Minibinder design against Immunity protein 30 from Arcicella

The target is Immunity protein 30 from Arcicella, or possibly one domain of it.

Target sequence: MNDKLYSRLYEIRYVLDDNIEEYKALFEEMYDNKDSTTFRKFCSVLLDESPSGNTSDIYAMWKEYVENYFDVTTNVGTYIYELLLNVDAFIPQAEFILQMSIIRILNNKNNIPIFLEIIPTIHSEHHSNYIIIKKLIENIKSEGRSTFWLDTILDGMP

Starting binder sequence: MTDPERIAEYRRQLDELVARAARKPRISLADAEAFSDAIQELADLLGEDYEDVADEVSFALREKRKQ

Co-folded model of the target and the binder:
Amino acid sequence: MNDKLYSRLYEIRYVLDDNIEEYKALFEEMYDNKDSTTFRKFCSVLLDESPSGNTSDIYAMWKEYVENYFDVTTNVGTYIYELLLNVDAFIPQAEFILQMSIIRILNNKNNIPIFLEIIPTIHSEHHSNYIIIKKLIENIKSEGRSTFWLDTILDGMP
Amino acid sequence: MTDPERIAEYRRQLDELVARAARKPRISLADAEAFSDAIQELADLLGEDYEDVADEVSFALREKRKQ
């Protein structure tokens, strides 16, 4: 059942105006039936650009489901860890949404120690993801999309 | 101090932080903490999300660095 939902959602991930309600309904049904594979599947159906230009709707929906999925007011560490483990699922089609998610995390000072605590594990155990994350943060800096903690983060990365 | 006076004070603090940070290629730990603290207080007073206020301040810093 969940695999059929995912297959359909992946098929329609280029969200057109007439597909947006189906996309939202499938996303919600997968959330209601979530298991250990669901978060990565959510990451894989995000899209930075669509023929219809509905990227802002997708990003808003992503933020809402992330907050509900992880209760980020009390479980932000779990969210950060799962996001960093799955950065490869965003690349290349949802790199902007990933960038915005990282910026949102790094703009909150309470998240900085948590991020830096997780990074050694990603560096040692998920090194290809570490390279994606470091390159993304360097790109954020070079593009002038400064977070106030960006240099502190880069200094603390192995 | 009234809420409008507190809002004005945090805006002034952020303007000073932007000006100081704009003269350097890096944001120091002390400036990062000061930015974060002032943004949080301003967001709380305005009833806005931290992220929205932070985006405004980040944009101001980027623009100041162009000067």

Nothing here is measured in a lab: every structure and every effect on binding is a computed prediction.

With R62T, binding to the target would probably improve. In the binder's third helix, R62 rests against target G144, whereas threonine packs on target R145 and hydrogen bonds to the backbone of S146. A short hydroxyl side chain seems to suit this loop better than a long cation. Elsewhere, binder Y50 stops packing on target N107, but binder E33 and D52 gain salt bridges to target K109 and R104, and binder E51 gains a hydrogen bond to target N108. R62T enters the parent sequence.

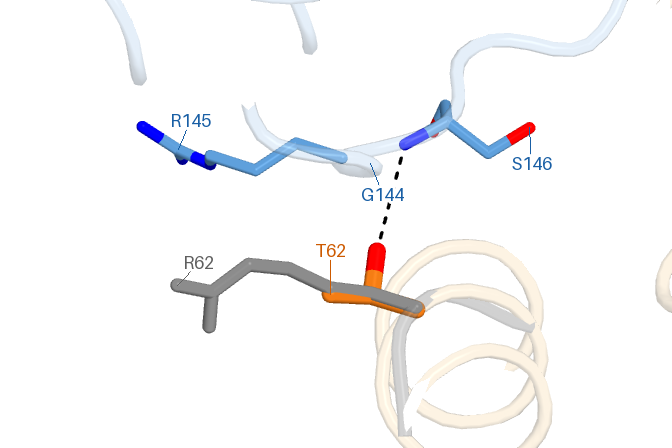
R62T near target G144, R145 and S146, with the old binder laid onto the new pose, the old side chain gray, the new one orange and target residues blue. Only one of the repeated predictions is pictured each time, with dashes for its possible hydrogen bonds; a bond that most other predictions lack is treated as absent in the text.

F35G probably brings a large loss in affinity. F35, in the binder's second helix, packs against target F148, which glycine hardly reaches. Losing the aromatic ring likely leaves a hydrophobic gap, and glycine may also loosen the helix.

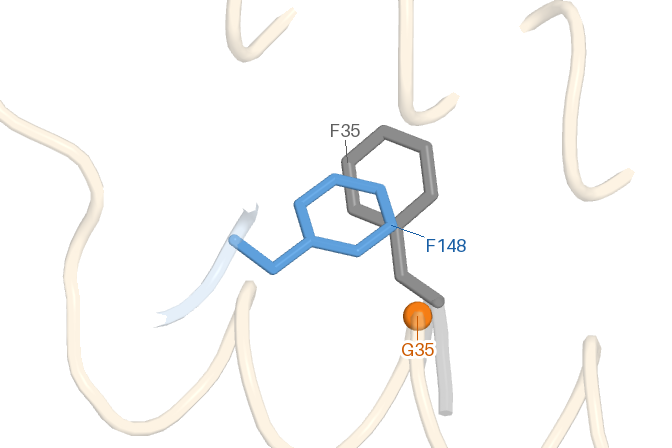
F35G beside target F148.

In the presence of E33A, predicted binding is greatly diminished. E33, also in the second helix, pairs its carboxylate with target K109 and lays its side chain against target W149. Alanine has no charge and only grazes the tryptophan, so both roles go at once.

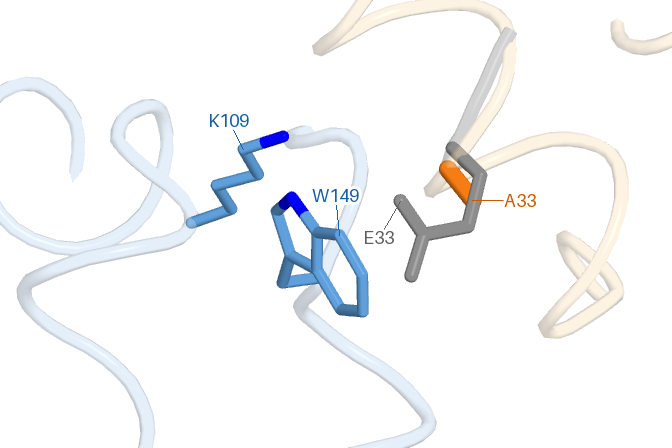
E33A with target K109 and W149.

For modelled binding, R26Q is of little consequence. This binder loop residue gives up salt bridges to target D151 and D155 but still packs on D151, and binder S58 picks up a hydrogen bond to target N107. The ion pairs may contribute little, or the new bond may offset them. The parent sequence keeps R26.

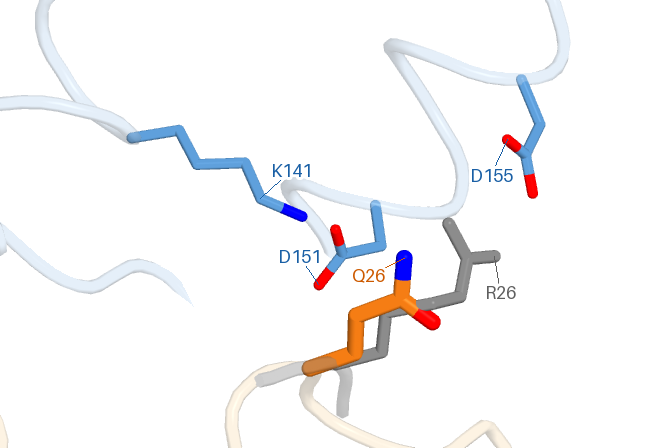
R26Q with target K141, D151 and D155.

If R65D were made, binding would probably be badly compromised. R65, late in the third helix, hydrogen bonds to target S146, while aspartate only lies against target G144. Binder S58 gains a hydrogen bond to target N107, but binder E33, S36 and T62 lose their respective salt bridge to target K109, hydrogen bond to W149 and packing on R145. Replacing a long donor with a short acid seems to disturb the interface well beyond this site.

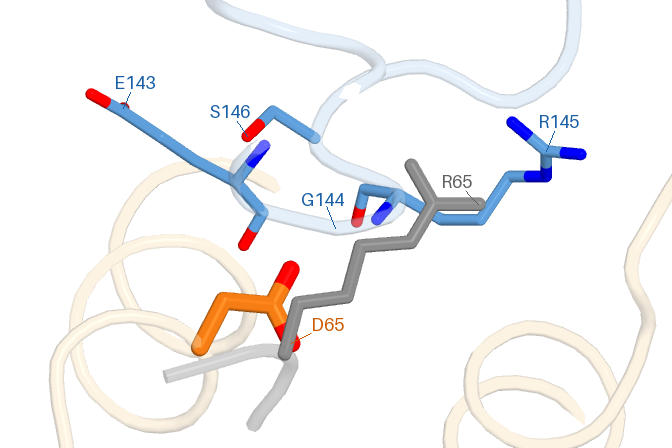
R65D near target E143, G144, R145 and S146, with the old binder laid onto the new pose.

My read on E33V is a probable loss in affinity. Like alanine, valine cannot pair with target K109 and makes only glancing contact with target W149. The penalty is smaller than for alanine, which the contacts do not explain, but neither residue replaces glutamate's reach and charge.

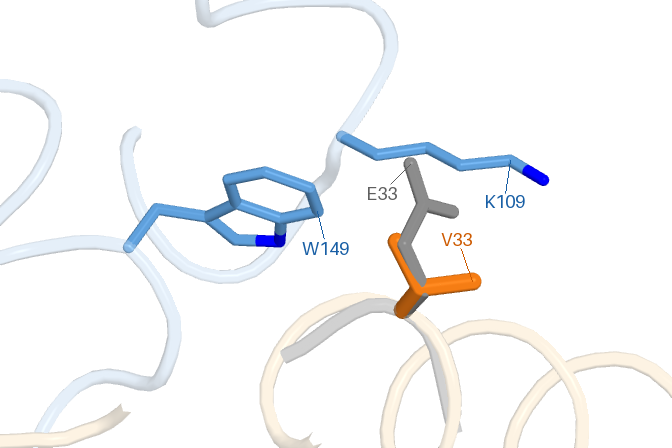
E33V with target K109 and W149.

With I27F, binding appears much weaker in the prediction. Both residues at this binder loop position pack on target F148 and hydrogen bond through their backbone to target D151. The visible change is elsewhere, in the loss of binder E33's salt bridge to target K109. The larger ring may alter how the binder sits, though the local contacts give no explanation.

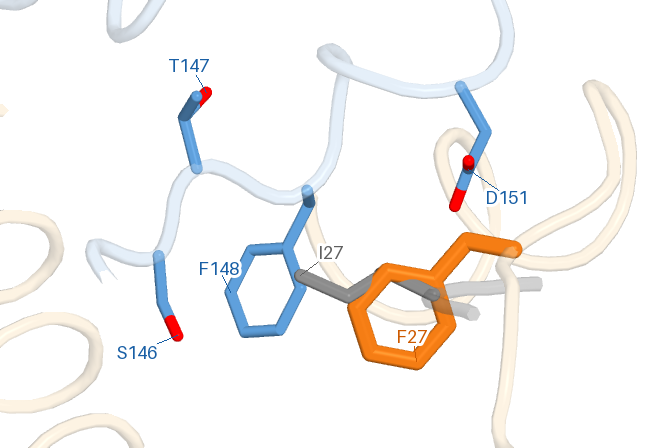
I27F with target S146, T147, F148 and D151.

F35L is predicted to harm binding, though less than glycine does. Leucine still packs on target F148, but binder I27 loses both its packing there and its backbone hydrogen bond to target D151. Aliphatic bulk seems only a partial substitute for a ring that may also help position the binder's loop.

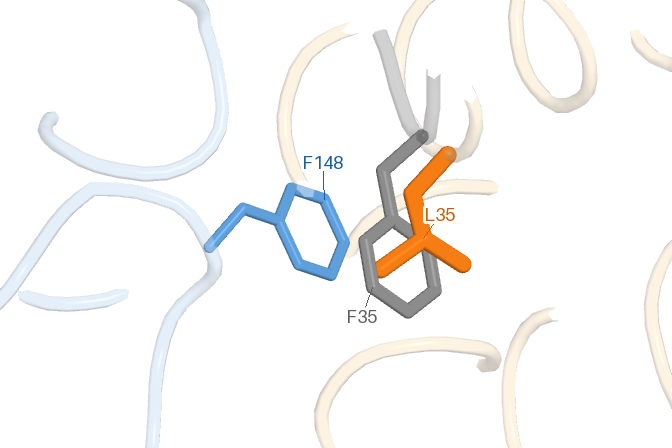
F35L beside target F148.

With D55T, binding would probably suffer. D55, in the third helix, forms a salt bridge with target R104, whereas threonine finds no lasting partner. Binder D52 also loses its bridge to R104, binder E33 loses its bridge to target K109, and binder A54 comes off target N107. The acid plausibly anchors this part of the helix.

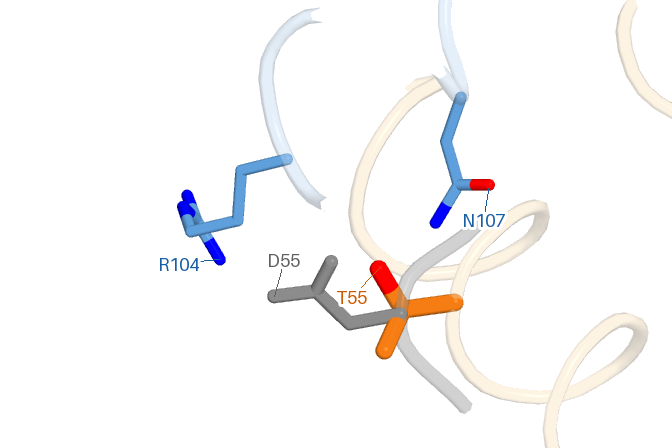
D55T with target R104 and N107.

L45A probably makes no real difference to affinity. Neither leucine nor alanine at this second-helix position keeps in contact with the target, so there is little to gain or lose at the interface. The parent sequence retains L45.

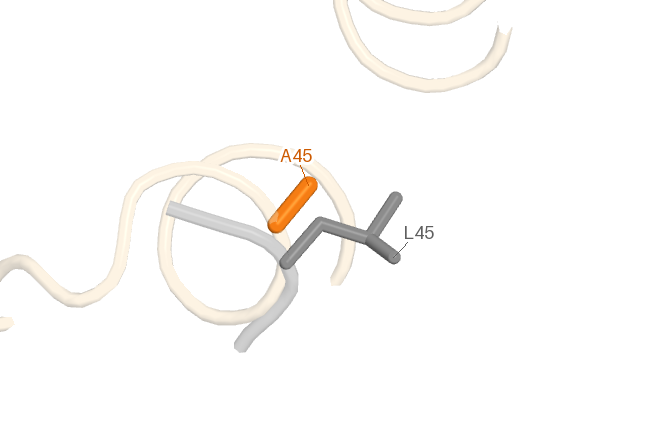
L45A, with no target residue close enough to draw.

In the presence of Y50F, predicted binding is essentially unaffected. Removing the hydroxyl from this third-helix residue costs a hydrogen bond to the backbone of target N107, but the ring still packs on target N108. The hydroxyl therefore looks dispensable. The mutation is not carried forward.

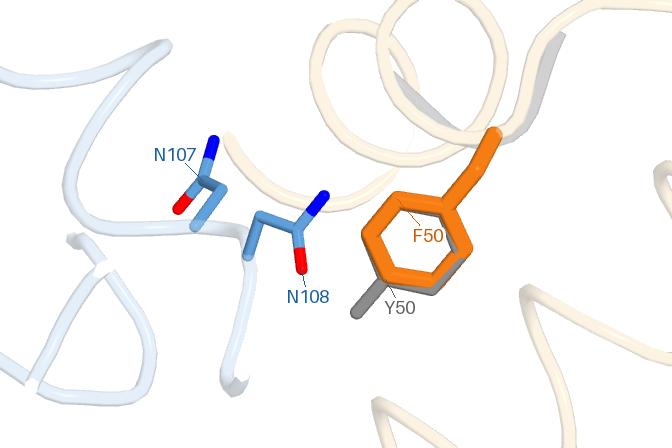
Y50F with target N107 and N108.

For binding, D55I is computed to be very harmful. Isoleucine forfeits the salt bridge to target R104 and merely brushes target N107, while binder E33 and E51 lose their bridge to target K109 and hydrogen bond to N108. Both threonine and isoleucine remove the charge and branch close to the helix backbone. The wholly nonpolar one may fare worse because its surroundings are polar.

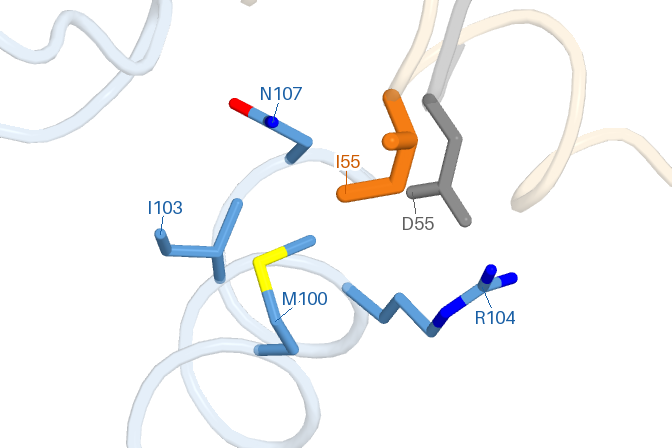
D55I with target M100, I103, R104 and N107.

If F35K were made, binding would probably be severely compromised. The variant cannot be placed reliably on the target, so its contacts are unknown. A charged amine is presumably a poor replacement for the ring that packs on target F148.

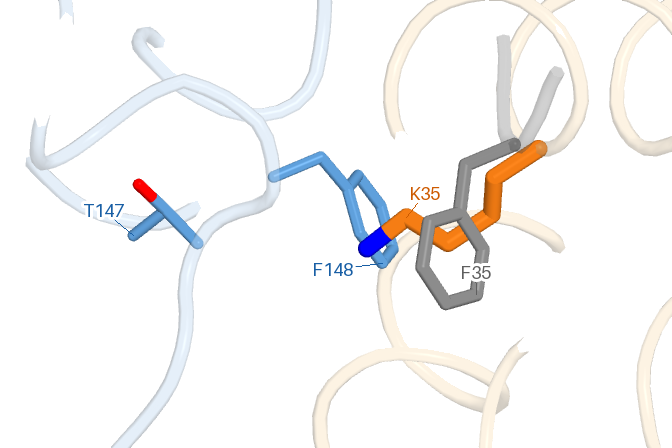
F35K near target T147 and F148, with the variant laid onto the parent sequence's pose.

I read S58L as a likely loss in affinity. In the third helix, S58 hydrogen bonds to the backbone of target S146 and packs on F148. Leucine touches target R145, S146 and F148 but cannot make that bond, and the binder shifts. Binder Y50 moves its packing from target N108 to N107, binder E51 trades its hydrogen bond to N108 for a salt bridge to target R104, and binder E33 loses its bridge to target K109. The extra bulk seems to displace the binder from a better fit.

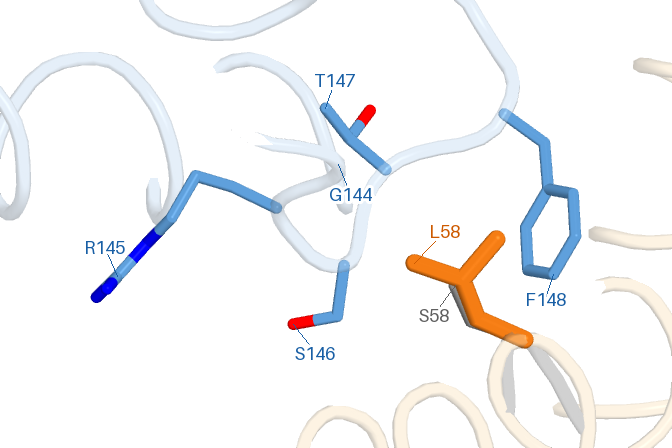
S58L near target G144, R145, S146, T147 and F148, with the old binder laid onto the new pose.

With E33P, predicted binding drops sharply. No trustworthy arrangement of the complex emerges. Proline removes the charge that pairs with target K109 and the long side chain that lies on W149, and it likely distorts the second helix as well.

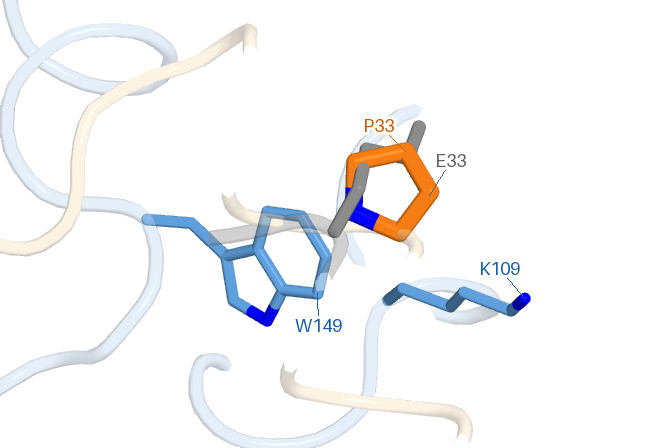
E33P with target K109 and W149.

For predicted binding, E51D is highly beneficial. Aspartate at this third-helix position keeps glutamate's packing on target R104 and hydrogen bond to N108, and adds a backbone hydrogen bond to R104. Binder D49, in the preceding loop, also gains a salt bridge to that arginine. The shorter acid may let the binder's acidic stretch settle more closely around it. E51D joins the parent sequence.

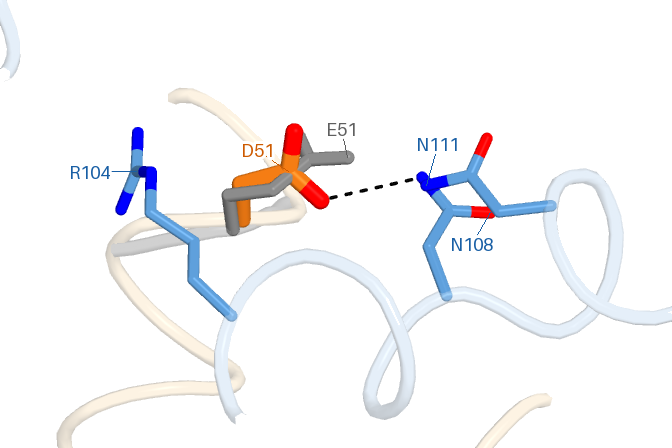
E51D with target R104, N108 and N111.

The best design is R62T/E51D, which has a confidently modelled interface and is predicted to bind far better than the starting binder.

Final binder sequence: MTDPERIAEYRRQLDELVARAARKPRISLADAEAFSDAIQELADLLGEDYDDVADEVSFALTEKRKQ

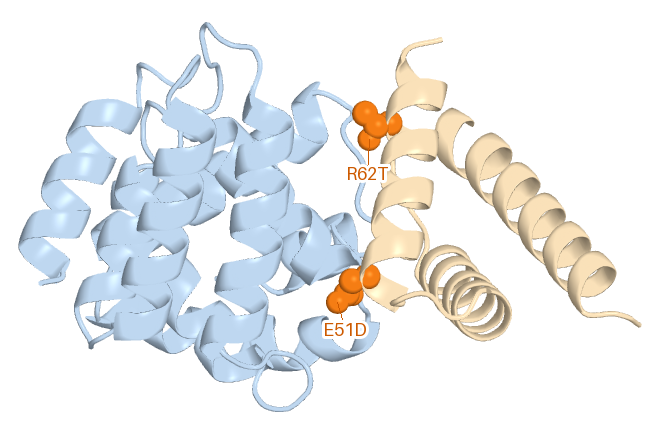
The final complex, with the target pale blue, the binder pale orange and the side chains changed by R62T/E51D as orange spheres.

The predictions favor a binder that covers target F148 and W149 and offers acids to target R104 and K109. Around F148, they prefer phenylalanine at binder position 35 and isoleucine at 27, with binder A32, I39 and V57 adding untested packing. Binder position 33 calls for glutamate, which reaches both K109 and W149. Target R104 is best served by the binder's cluster of D49, D51, D52 and D55, with aspartate favored over glutamate at 51 and over the uncharged residues tried at 55.

Along the target loop from G144 to S146, the predictions favor small hydroxyl residues, serine at binder position 58 and threonine at 62. They also prefer arginine to aspartate at 65, although R65 makes no steady contact in the final model. The binder's charge at 26, leucine at 45 and hydroxyl at 50 each look expendable. The changes to avoid are shrinking or charging position 35, adding bulk at 27 or 58, and removing the acid at 33 or 55.